Interviewer: Let's go through a redesign of an antibody Fv, its heavy chain (HC) and light chain (LC) both open to change. The target is a protease inhibitor I42 family protein from Anaerolineae, and proteins of this family are known for blocking cysteine proteases.
Target sequence: MKRTGLLFCLLLALAAVGCQSKAGQTILTEENNGQTITVAAGSEIVIKLEGNITTGYSWSVQDLDAQYLQQQGEEEYKSESDLIGAGGVSTFTFKAMQSGQTTLKMIYSRPFEKNTPPEKVFEISVDIQ
Starting design, HC then LC: VH: EVQLVESGGGLVQPGGSLRLSCAASGFIFILYNIHWVRQAPGKGLEWIGEIYPSFVYSNVHEKFKDRFTISVDKAKNSAYLQMNSLRAEDTAVYYCTRATVWNQNNKAFTVWGQGTLVTVSS VL: DIQLTQSPSSLSASVGDRVTITCRASESVSEGFNTALQWYQQKPGKAPKLLIYAASILESGVPSRFSGSGSGTDFTLTISSLQPEDFATYYCQQNYNGWTFGQGTKLEIK

The two are predicted to dock like this:
Amino acid sequence: MKRTGLLFCLLLALAAVGCQSKAGQTILTEENNGQTITVAAGSEIVIKLEGNITTGYSWSVQDLDAQYLQQQGEEEYKSESDLIGAGGVSTFTFKAMQSGQTTLKMIYSRPFEKNTPPEKVFEISVDIQ
Amino acid sequence: EVQLVESGGGLVQPGGSLRLSCAASGFIFILYNIHWVRQAPGKGLEWIGEIYPSFVYSNVHEKFKDRFTISVDKAKNSAYLQMNSLRAEDTAVYYCTRATVWNQNNKAFTVWGQGTLVTVSS
Amino acid sequence: DIQLTQSPSSLSASVGDRVTITCRASESVSEGFNTALQWYQQKPGKAPKLLIYAASILESGVPSRFSGSGSGTDFTLTISSLQPEDFATYYCQQNYNGWTFGQGTKLEIK
């Protein structure tokens, strides 16, 4: 009985948003690019994206409606190794501010190359309930 | 723990040169731009320029670029402001500062050093 | 450069007063949902401190008596009930195109 109830709760969480770490937090990766993500108002969305800041490229938020999503804290970056030139993972945390629908677009680019298309794009639709 | 500390200010004669340092700690240095901002006594804030440490690219305001350059030493987590051909009107407190970037259009100076005074006088 | 003109240049007010400071940009600093307009407080002998970014978003740890509003070219900073520690100079700043500051508004407590 306890194991069966726990499995149903985990399946519901995974089916809704892929990987869930705990209540009120949804974890996304590049695999979620192009998806619609459903979250509760007041919950957090954590986005983990691969990159290499030693190349001058970095992830940044291109378009965000602060009525619906606000970044919490600064970008965190963890290198995959201490080797010179190693890549890593950028982590961004957003809070869902109020019910509604919005989009979140992030780009992987060099900030000083304004007229160059981004190397990568991460874009999702967010349905806040 | 996020800190910027300026140093290298002092008294210099007109036409002289001075290099200011900005030591960064508590954050990943190459992920953020370092900016220089100055404030003459009793006056407002004036942006001088910025540097992108990851690619060593600087953007100095047209007013200063013939006399001032910005550089970095990534191994020391430090940025520098080289000031040449100094004039009396360059007398100011010089701050280094770092922006937080929430998106490409939402940036603000959230981390400031304490400032270092440069006095240009005969 | 986008010029920012603050008004007034200085003012005196009493504890408990509502204070409004304006910032006018020579051209729009807003595009879509984005407004590249900030407010800073600077006390004598100290570095500036961020109060508000994106015209209206309060920085973490800033008292709720501070608020910002406006879009395009016209912006206001409001202190709803002035406190003794609010004696300072206030600067607006834009980064829509380049980085510029307003000339400052000195607030003195009567």
């Amino acid at each position: 009985m306890k194991r069966t109830g726990l499995l149903f709760c985990l399946l519901l969480a995974l089916a809704a948003v892929g990987c869930q770490s705990k209540a009120g937090q949804t974890i996304l990766t590049e695999e979620n690019n192009g998806q619609t993500i459903t979250v509760a108002a007041g919950s957090e969305i954590v986005i983990k994206l691969e990159g290499n800041i030693t190349t001058g490229y970095s992830w940044s938020v291109q378009d965000l409606d602060a009525q619906y999503l606000q970044q919490q804290g600064e970008e965190e970056y963890k290198s995959e190794s201490d080797l010179i030139g190693a890549g890593g993972v950028s982590t961004f945390t957003f809070k869902a501010m109020q019910s509604g629908q919005t989009t979140l677009k992030m780009i992987y680019s060099r900030p000083f190359e304004k007229n160059t298309p981004p190397e990568k794009v991460f874009e999702i639709s967010v349905d806040i309930q | 723990e996020v800190q910027l500390v300026e140093s290298g200010g002092g008294l210099v004669q007109p036409g002289g040169s001075l290099r200011l340092s900005c030591a960064a700690s508590g954050f990943i240095f190459i992920l953020y731009n370092i900016h220089w901002v100055r404030q003459a006594p009793g006056k407002g804030l004036e942006w001088i320029g910025e540097i992108y440490p990851s690619f060593v690219y600087s953007n100095v305001h047209e007013k200063f670029k013939d006399r001032f350059t910005i550089s970095v030493d990534k191994a020391k987590n430090s940025a520098y402001l080289q000031m040449n051909s100094l004039r009396a009107e360059d007398t100011a407190v010089y701050y280094c500062t770092r922006a937080t970037v929430w998106n490409q259009n939402n940036k603000a100076f959230t981390v400031w050093g304490q400032g270092t005074l440069v006095t240009v006088s005969s | 450069d986008i010029q920012l003109t603050q008004s007034p240049s200085s003012l005196s007010a009493s504890v408990g007063d509502r204070v409004t400071i304006t910032c006018r940009a020579s051209e729009s600093v807003s595009e879509g949902f984005n407004t590249a307009l900030q407010w800073y407080q600077q006390k004598p002998g100290k570095a500036p401190k961020l109060l508000i970014y994106a015209a209206s978003i309060l920085e973490s740890g800033v008292p709720s008596r501070f608020s910002g509003s406006g879009s395009g070219t016209d912006f206001t900073l409001t202190i709803s009930s002035l406190q003794p520690e609010d004696f300072a100079t206030y600067y607006c700043q834009q980064n829509y195109n380049g980085w510029t500051f307003g000339q400052g508004t000195k607030l003195e407590i009567k």
Where on the target does the binder sit?

Designer: It sits on a surface built from several stretches of the target: Ile53 to Gly56, Ser60 to Ala66, Gln70 and Gln71, Glu74 and Glu75, Tyr77, and the region from Ile107 to Phe112. There are greasy patches, such as Ile53 and Phe112, and acidic ones, such as Asp63, Asp65, Glu74 and Glu75. The heavy chain covers most of it, while the light chain reaches the part around Asp63 to Ala66. Residues are numbered sequentially along each chain, not by an antibody scheme.

Interviewer: How firm is the evidence?

Designer: Nothing here is measured: the structures, and every effect on binding, are a model's predictions. Each round changes the working design, meaning the best one so far, and a substitution is kept only if the prediction improves.

Interviewer: The first round pairs HC Ile28Tyr with HC Arg98Tyr. Is the variant predicted to weaken or strengthen the association with the target?

Designer: HC Ile28, in CDR-H1, packs on the target's Tyr77. HC Arg98, in CDR-H3, forms a salt bridge with the target's Glu74. The variant is predicted to weaken the association, by a large margin, so the working design stays as it is. The model finds no placement of either tyrosine that it trusts. A likely reason is charge: tyrosine is neutral and cannot replace arginine's salt bridge. The round cannot say how much HC Ile28Tyr contributes.

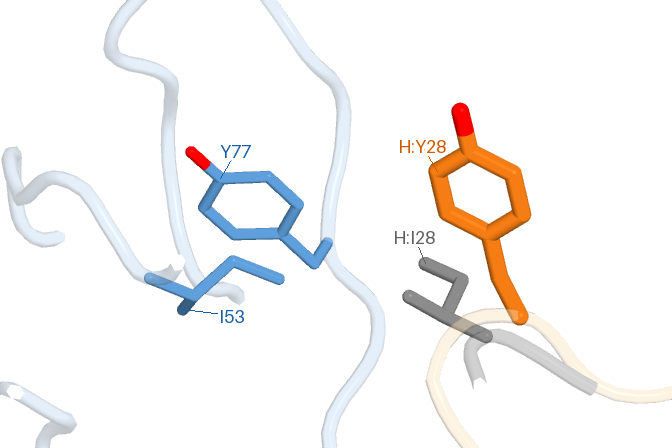
HC Ile28Tyr beside the target's Ile53 and Tyr77, laid onto the earlier design's pose, with the old side chain gray, the new one orange and the target's residues blue. These views use one predicted model apiece and draw its polar contacts as dashes; the text counts only contacts that most of the models share.

Interviewer: Next come HC Tyr32Trp and HC Arg98Asn together. Is it correct to say that this variant is predicted to outperform the working design?

Designer: HC Tyr32, in CDR-H1, hydrogen-bonds to the target's Glu74 and packs against it, next to the HC Arg98 salt bridge to the same residue. Incorrect; it is predicted to underperform badly, and neither substitution is kept. Again the model offers no reliable placement for the new side chains. Asparagine is polar but uncharged, which probably leaves Glu74 without its ionic partner. The effect of tryptophan at 32 remains unseparated.

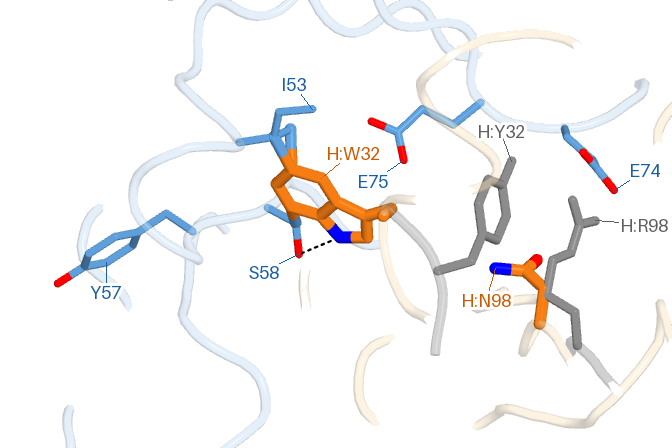
HC Tyr32Trp and HC Arg98Asn, with the target's Ile53, Tyr57, Ser58, Glu74 and Glu75.

Interviewer: Now the light chain, with LC Phe33Tyr. Is that expected to enhance affinity or reduce it?

Designer: LC Phe33, in CDR-L1, packs on the target's Asp65. The substitution is expected to do neither, so the working design keeps phenylalanine. LC Tyr33 packs on Asp63, Leu64 and Asp65, a wider footprint, while HC Thr100 gives up its packing on Glu74. Both residues are aromatic and similar in size, which may be why the prediction hardly moves.

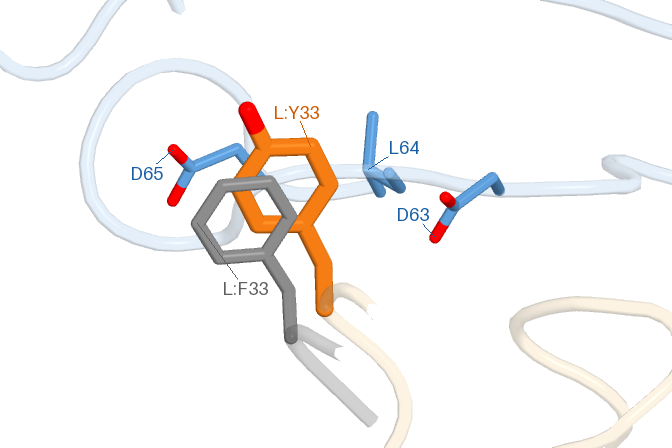
LC Phe33Tyr, with the target's Asp63, Leu64 and Asp65.

Interviewer: The following round has HC Thr100Ser and HC Trp102Tyr, both in CDR-H3. Does the model expect this variant to bind more tightly or more loosely than the working design?

Designer: HC Thr100 hydrogen-bonds to the target's Glu74 and packs on it, while HC Trp102 has only slight contact with Val61 and Gln71. Neither; it is predicted to bind about as well, and the working design is unchanged. HC Ser100 keeps the hydrogen bond but not the packing, and HC Tyr102 touches the same two residues just as lightly. Serine still has a hydroxyl and tyrosine still has an aromatic ring, so the main chemistry probably survives.

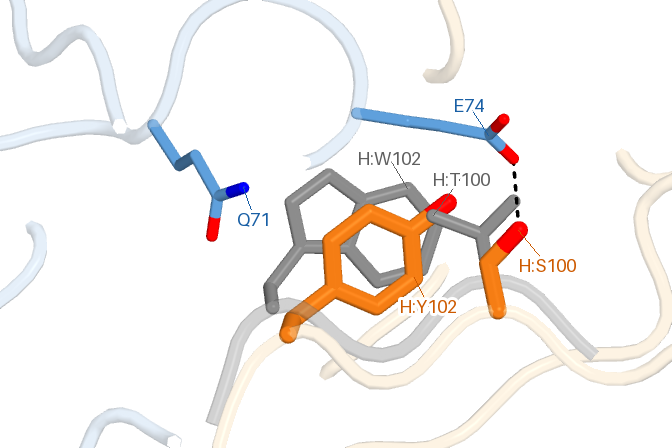
HC Thr100Ser and HC Trp102Tyr, with the target's Gln71 and Glu74.

Interviewer: Then HC Tyr32Ala goes in with HC Arg98Leu. Does the pair push the predicted affinity up or down?

Designer: These are the two residues that hold Glu74, HC Tyr32 by a hydrogen bond and packing, HC Arg98 by its salt bridge. Down, and steeply, according to the prediction; the working design stands. The model cannot place either new side chain with confidence. Alanine and leucine are both nonpolar, so they probably leave an acidic residue with nothing to pair with. The two losses cannot be told apart here.

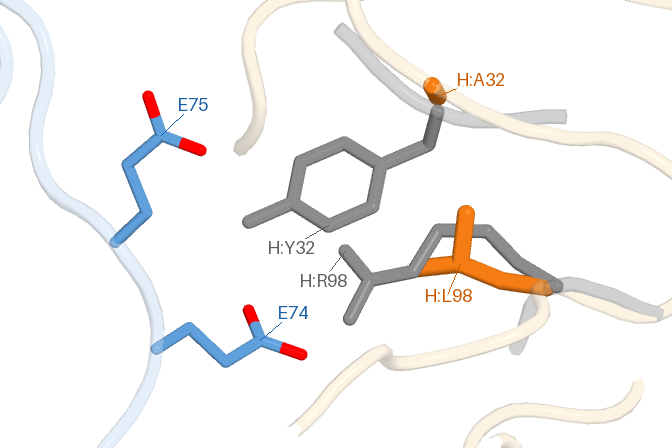
HC Tyr32Ala and HC Arg98Leu, laid onto the earlier design's pose, with the target's Glu74 and Glu75.

Interviewer: HC Trp102Val is on its own in the next round. Is it predicted to weaken or strengthen binding?

Designer: HC Trp102 makes only light contact with the target's Val61 and Gln71. Even so, the variant is predicted to weaken binding, and tryptophan stays. HC Val102 lies near Ser58, Trp59 and Ser60 instead. HC Val101 gains packing on Pro111, but HC Ile30 loses Thr54, and HC Thr100 loses both its hydrogen bond and its packing on Glu74. Valine is much smaller and has no aromatic ring, so it may support the loop less well.

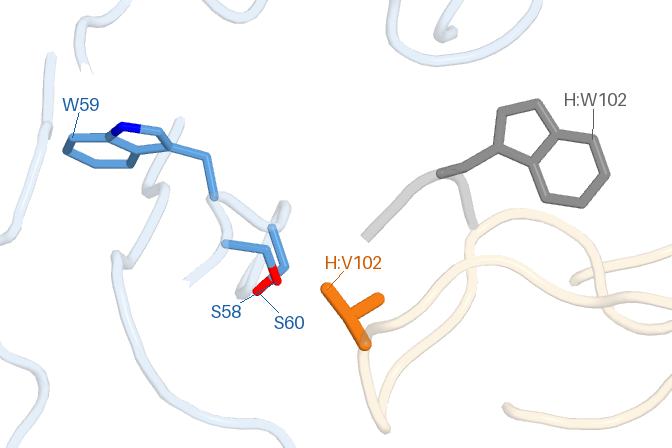
HC Trp102Val, with the old binder laid onto the new pose and the target's Ser58, Trp59 and Ser60.

Interviewer: LC Ile57Leu moves us to CDR-L2. Is it correct that this variant is predicted to outperform the working design?

Designer: LC Ile57 just grazes the target's Ala66. Correct; it is predicted to do better, and LC Leu57 joins the working design. The new side chain still grazes Ala66 and now comes near Gln70 as well. Leucine and isoleucine are equally greasy and equal in size but branch differently, which may suit this spot. The contacts change so little that they explain the gain only in part.

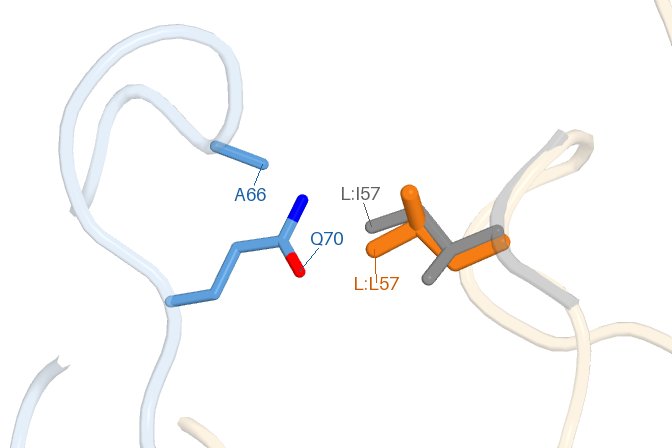
LC Ile57Leu, with the target's Ala66 and Gln70.

Interviewer: With LC Leu57 in place, LC Phe33Tyr is tried again. Is it now expected to be enhancing or reducing?

Designer: LC Phe33 still packs on the target's Asp65. The substitution is expected to be neither, as before, and phenylalanine remains. This time LC Tyr33 packs on Asp65 alone. One aromatic ring again stands in for another, which fits a flat result.

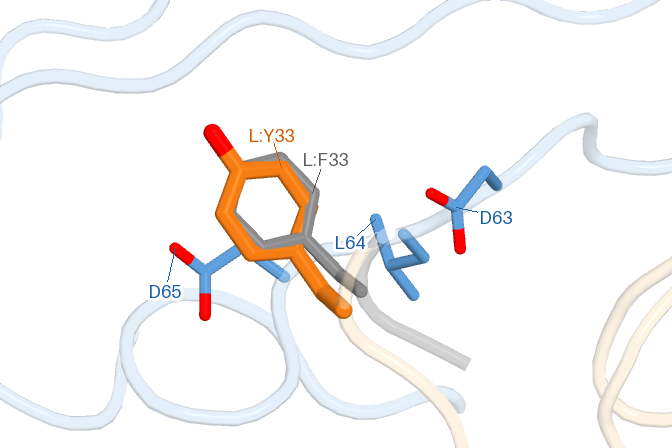
LC Phe33Tyr in the design carrying LC Leu57, with the target's Asp63, Leu64 and Asp65.

Interviewer: One position earlier, there is LC Gly32Pro. Does the prediction have it binding more tightly or more loosely than the working design?

Designer: LC Gly32 has a slight contact with the target's Asp63. More loosely, unfortunately, by the model's estimate, so glycine stays. LC Pro32 keeps no steady contact with the target, and HC Thr100 loses its packing on Glu74. Glycine is the most flexible residue and proline the most rigid, so the loop may no longer settle as it did.

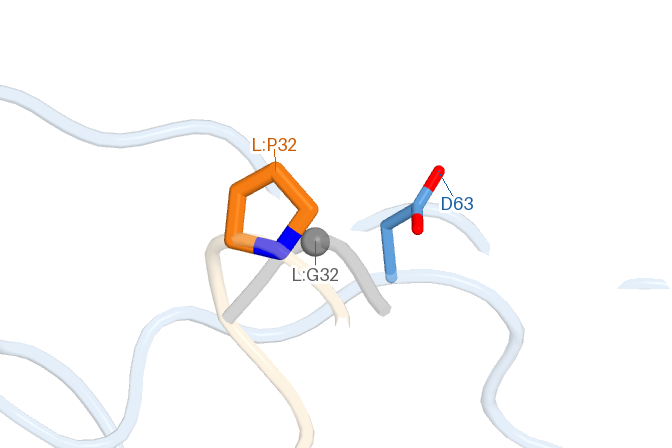
LC Gly32Pro, with the target's Asp63.

Interviewer: Proline also appears in LC Phe33Pro. Up or down for the predicted affinity?

Designer: LC Phe33 packs on the target's Asp65. Down, the model predicts, and the working design is unchanged. LC Pro33 holds no steady contact. LC Asn34 loses its hydrogen bond to Asp63, HC Ile30 its packing on Thr54, and HC Thr100 its packing on Glu74. Proline lacks the aromatic ring that phenylalanine and tyrosine share, which probably matters here.

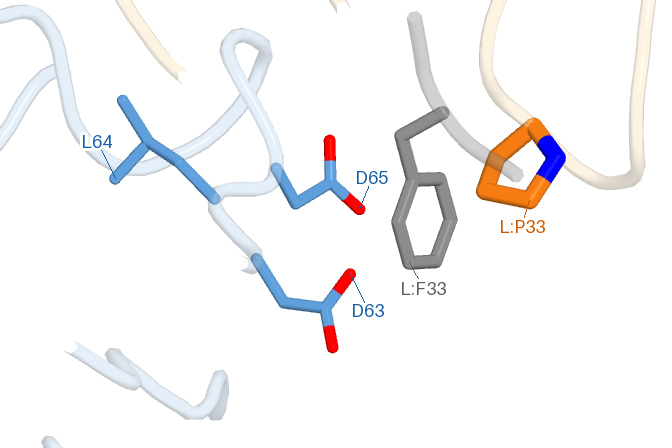
LC Phe33Pro, with the target's Asp63, Leu64 and Asp65.

Interviewer: Back on the heavy chain, HC Leu31Ile and HC Tyr52Ile are made together. Does the model see weaker or stronger association?

Designer: HC Leu31, in CDR-H1, packs on the target's Ile53 and Glu75. HC Tyr52, in CDR-H2, packs on Pro111 and Phe112. Much weaker, it predicts, and both original residues stay. HC Ile31 keeps Ile53 but loses Glu75; HC Ile52 keeps Phe112 but loses Pro111. Elsewhere, HC Gln104 stops packing on Gln62 and LC Asn34 loses its hydrogen bond to Asp63. The missing aromatic ring at 52 is a plausible cause, though the pair cannot be divided.

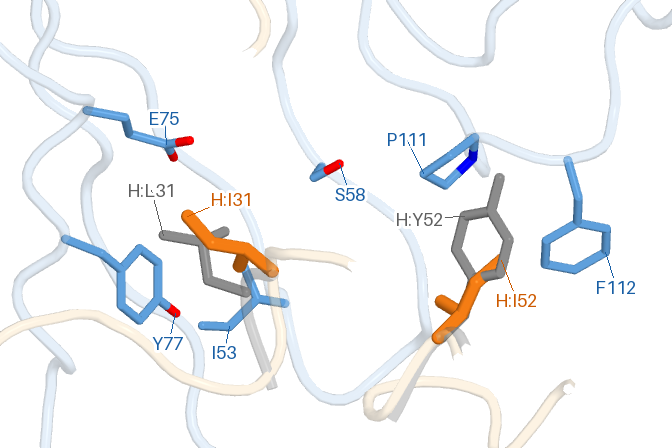
HC Leu31Ile and HC Tyr52Ile, with the target's Ile53, Ser58, Glu75, Tyr77, Pro111 and Phe112.

Interviewer: Another pair: HC Leu31His with HC Ser54Thr. Would it be correct to say this one is predicted to outperform the working design?

Designer: HC Leu31 packs on the target's Ile53 and Glu75, and HC Ser54, in CDR-H2, lightly touches Ile53, Thr54 and Gly56. Incorrect; it is predicted to fall far short, and neither change is kept. Yet HC His31 still packs on Ile53 and gains a hydrogen bond to Glu75, while HC Thr54 and HC Phe55 both pack on Gly56. The one listed loss is HC Tyr32's packing on Glu74. The contacts don't account for so large a drop; histidine being more polar than leucine may be part of it.

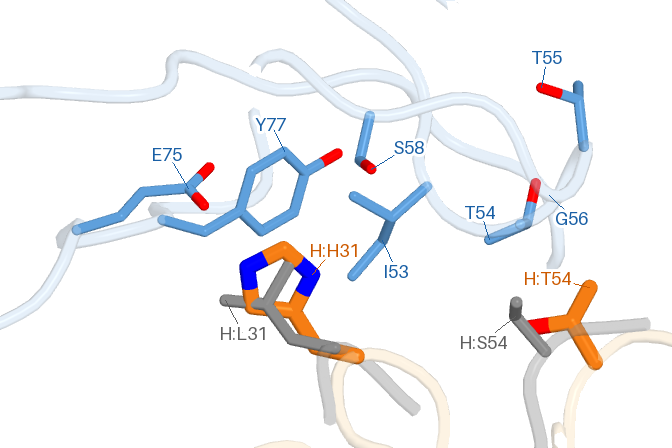
HC Leu31His and HC Ser54Thr, with the target's Ile53, Thr54, Thr55, Gly56, Ser58, Glu75 and Tyr77.

Interviewer: LC Phe33Tyr returns, now alongside HC Asn103Thr in CDR-H3. Is the pair expected to enhance affinity or reduce it?

Designer: HC Asn103 packs on the target's Val61, and LC Phe33 packs on Asp65. The pair is expected to be enhancing, and both substitutions enter the working design. HC Thr103 still packs on Val61. LC Tyr33 packs on Asp63, Leu64 and Asp65, and its backbone hydrogen-bonds to Asp63. Threonine's methyl group may suit the greasy valine better than asparagine's amide does. LC Phe33Tyr alone is flat twice, but HC Asn103Thr is never tried alone, so the credit belongs to the pair.

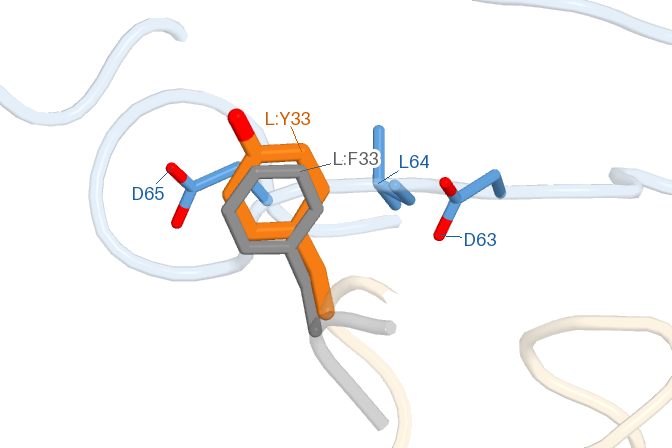
LC Phe33Tyr from the round that also carries HC Asn103Thr, with the target's Asp63, Leu64 and Asp65.

Interviewer: On that new working design, HC Phe55Met is made in CDR-H2. Is it predicted to bind more tightly or more loosely?

Designer: HC Phe55 packs on the target's Arg110 and Phe112. More tightly than the working design, by the model's reckoning, so HC Met55 is carried forward. It keeps Phe112, gives up Arg110, and adds Thr55 and Gly56. LC Leu57 also now packs on Ala66. Methionine is greasy like phenylalanine but more flexible, which may help it fit among these residues.

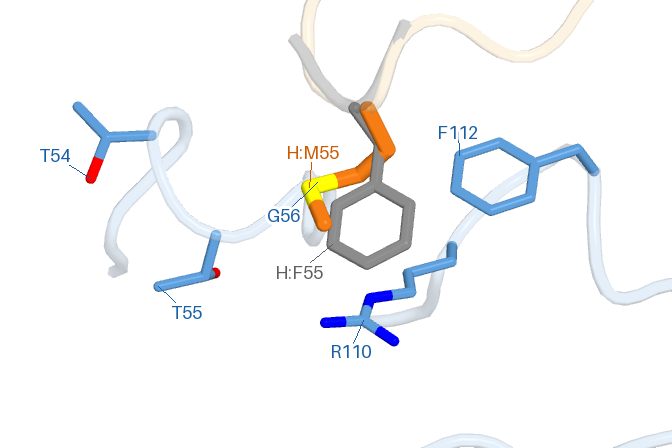
HC Phe55Met, with the target's Thr54, Thr55, Gly56, Arg110 and Phe112.

Interviewer: LC Asn34Arg puts a positive charge in CDR-L1. Which way does it push the predicted affinity?

Designer: LC Asn34 hydrogen-bonds to the target's Asp63. Down, it appears from the prediction, and asparagine stays. LC Arg34 finds no steady contact, LC Tyr33 loses its packing on Leu64, and HC Thr100 loses its packing on Glu74. An opposite charge near an aspartate sounds attractive, but arginine is far larger than asparagine and may not fit.

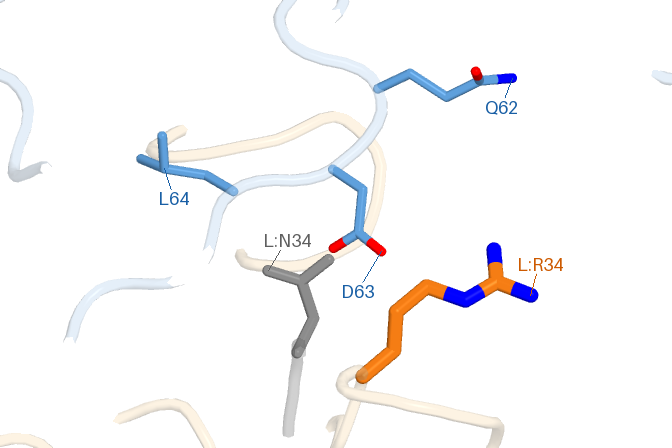
LC Asn34Arg, with the target's Gln62, Asp63 and Leu64.

Interviewer: What about HC Asn105Thr, in CDR-H3: weaker or stronger association, by prediction?

Designer: HC Asn105 has no steady contact with the target. The model predicts neither, and the working design keeps asparagine. HC Thr105 makes no steady contact either, so a flat result is unsurprising.

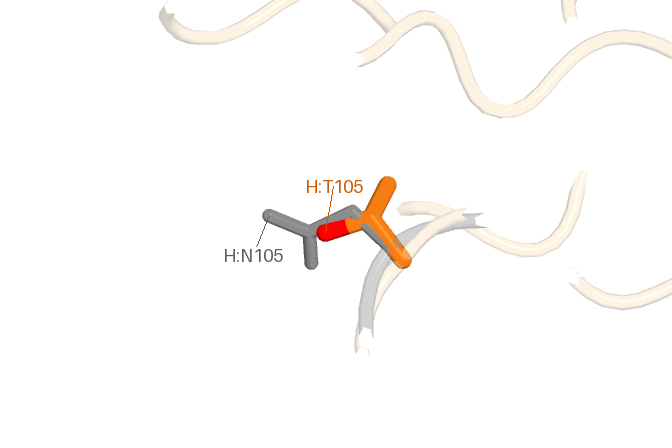
HC Asn105Thr, with no target residue close enough to be drawn.

Interviewer: HC Arg98Asn now comes alone. Is it correct that the variant is predicted to outperform the working design?

Designer: HC Arg98 still makes its salt bridge with the target's Glu74. Incorrect; it is predicted to be far worse, and arginine stays. HC Asn98 has no steady contact, and the whole pose shifts. HC Ser54 gains packing on Thr54 and a hydrogen bond to its backbone, and HC Val101 packs on Ile53. But HC Ile28 loses Tyr77, HC Ile30 loses Ile53, and HC Leu31 loses Glu75. Losing the positive charge is the likely cause, and here no second substitution clouds the picture.

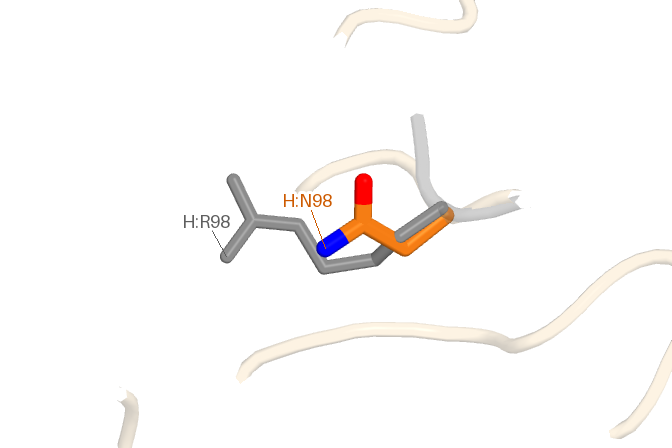
HC Arg98Asn, with the old binder laid onto the new pose and no target residue close enough to be drawn.

Interviewer: So which design ends up best?

Designer: The one carrying LC Ile57Leu, HC Asn103Thr, LC Phe33Tyr and HC Phe55Met. It is predicted to bind far better than the starting design, and the model is confident of its interface.
Best design, HC then LC: VH: EVQLVESGGGLVQPGGSLRLSCAASGFIFILYNIHWVRQAPGKGLEWIGEIYPSMVYSNVHEKFKDRFTISVDKAKNSAYLQMNSLRAEDTAVYYCTRATVWTQNNKAFTVWGQGTLVTVSS VL: DIQLTQSPSSLSASVGDRVTITCRASESVSEGYNTALQWYQQKPGKAPKLLIYAASLLESGVPSRFSGSGSGTDFTLTISSLQPEDFATYYCQQNYNGWTFGQGTKLEIK

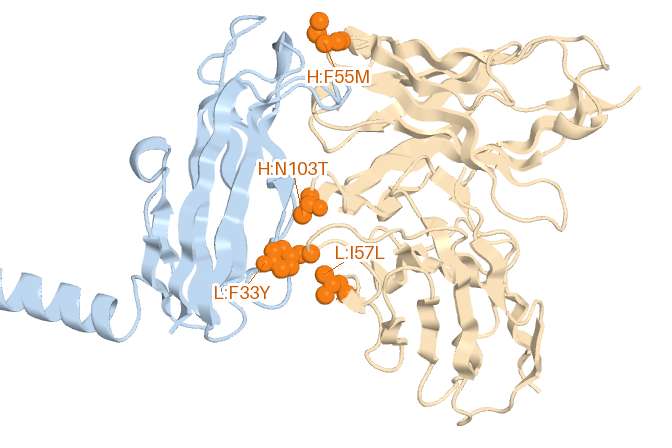
The whole final complex, target pale blue and binder pale orange, with the side chains that differ from the start as orange spheres.

Interviewer: What, then, does this target want from a binder?

Designer: Above all, the predictions favor a positive charge facing Glu74. Every variant without HC Arg98 falls far behind, including the one where nothing else changes. HC Tyr32 and HC Thr100 also hold Glu74. HC Tyr32 is only ever replaced together with HC Arg98, so its own weight is unknown, while serine seems tolerable at HC 100.

For the greasy patches, the predictions favor leucine at HC 31, over Ile53, and tyrosine at HC 52, over Pro111 and Phe112. Both lessons are tentative, since those changes come in pairs. Methionine is favored at HC 55, and an aromatic residue at HC 102, where valine does worse. Threonine at HC 103, against Val61, is favored only in company with LC Tyr33.

On the light chain, the predictions favor leucine at 57, near Ala66, and an aromatic residue at 33. They favor leaving glycine at 32 and asparagine at 34, beside Asp63. What to avoid is proline at LC 32 or 33, arginine at LC 34, and anything that removes the charge at HC 98. HC 105 touches nothing, and the one change tried there makes no predicted difference.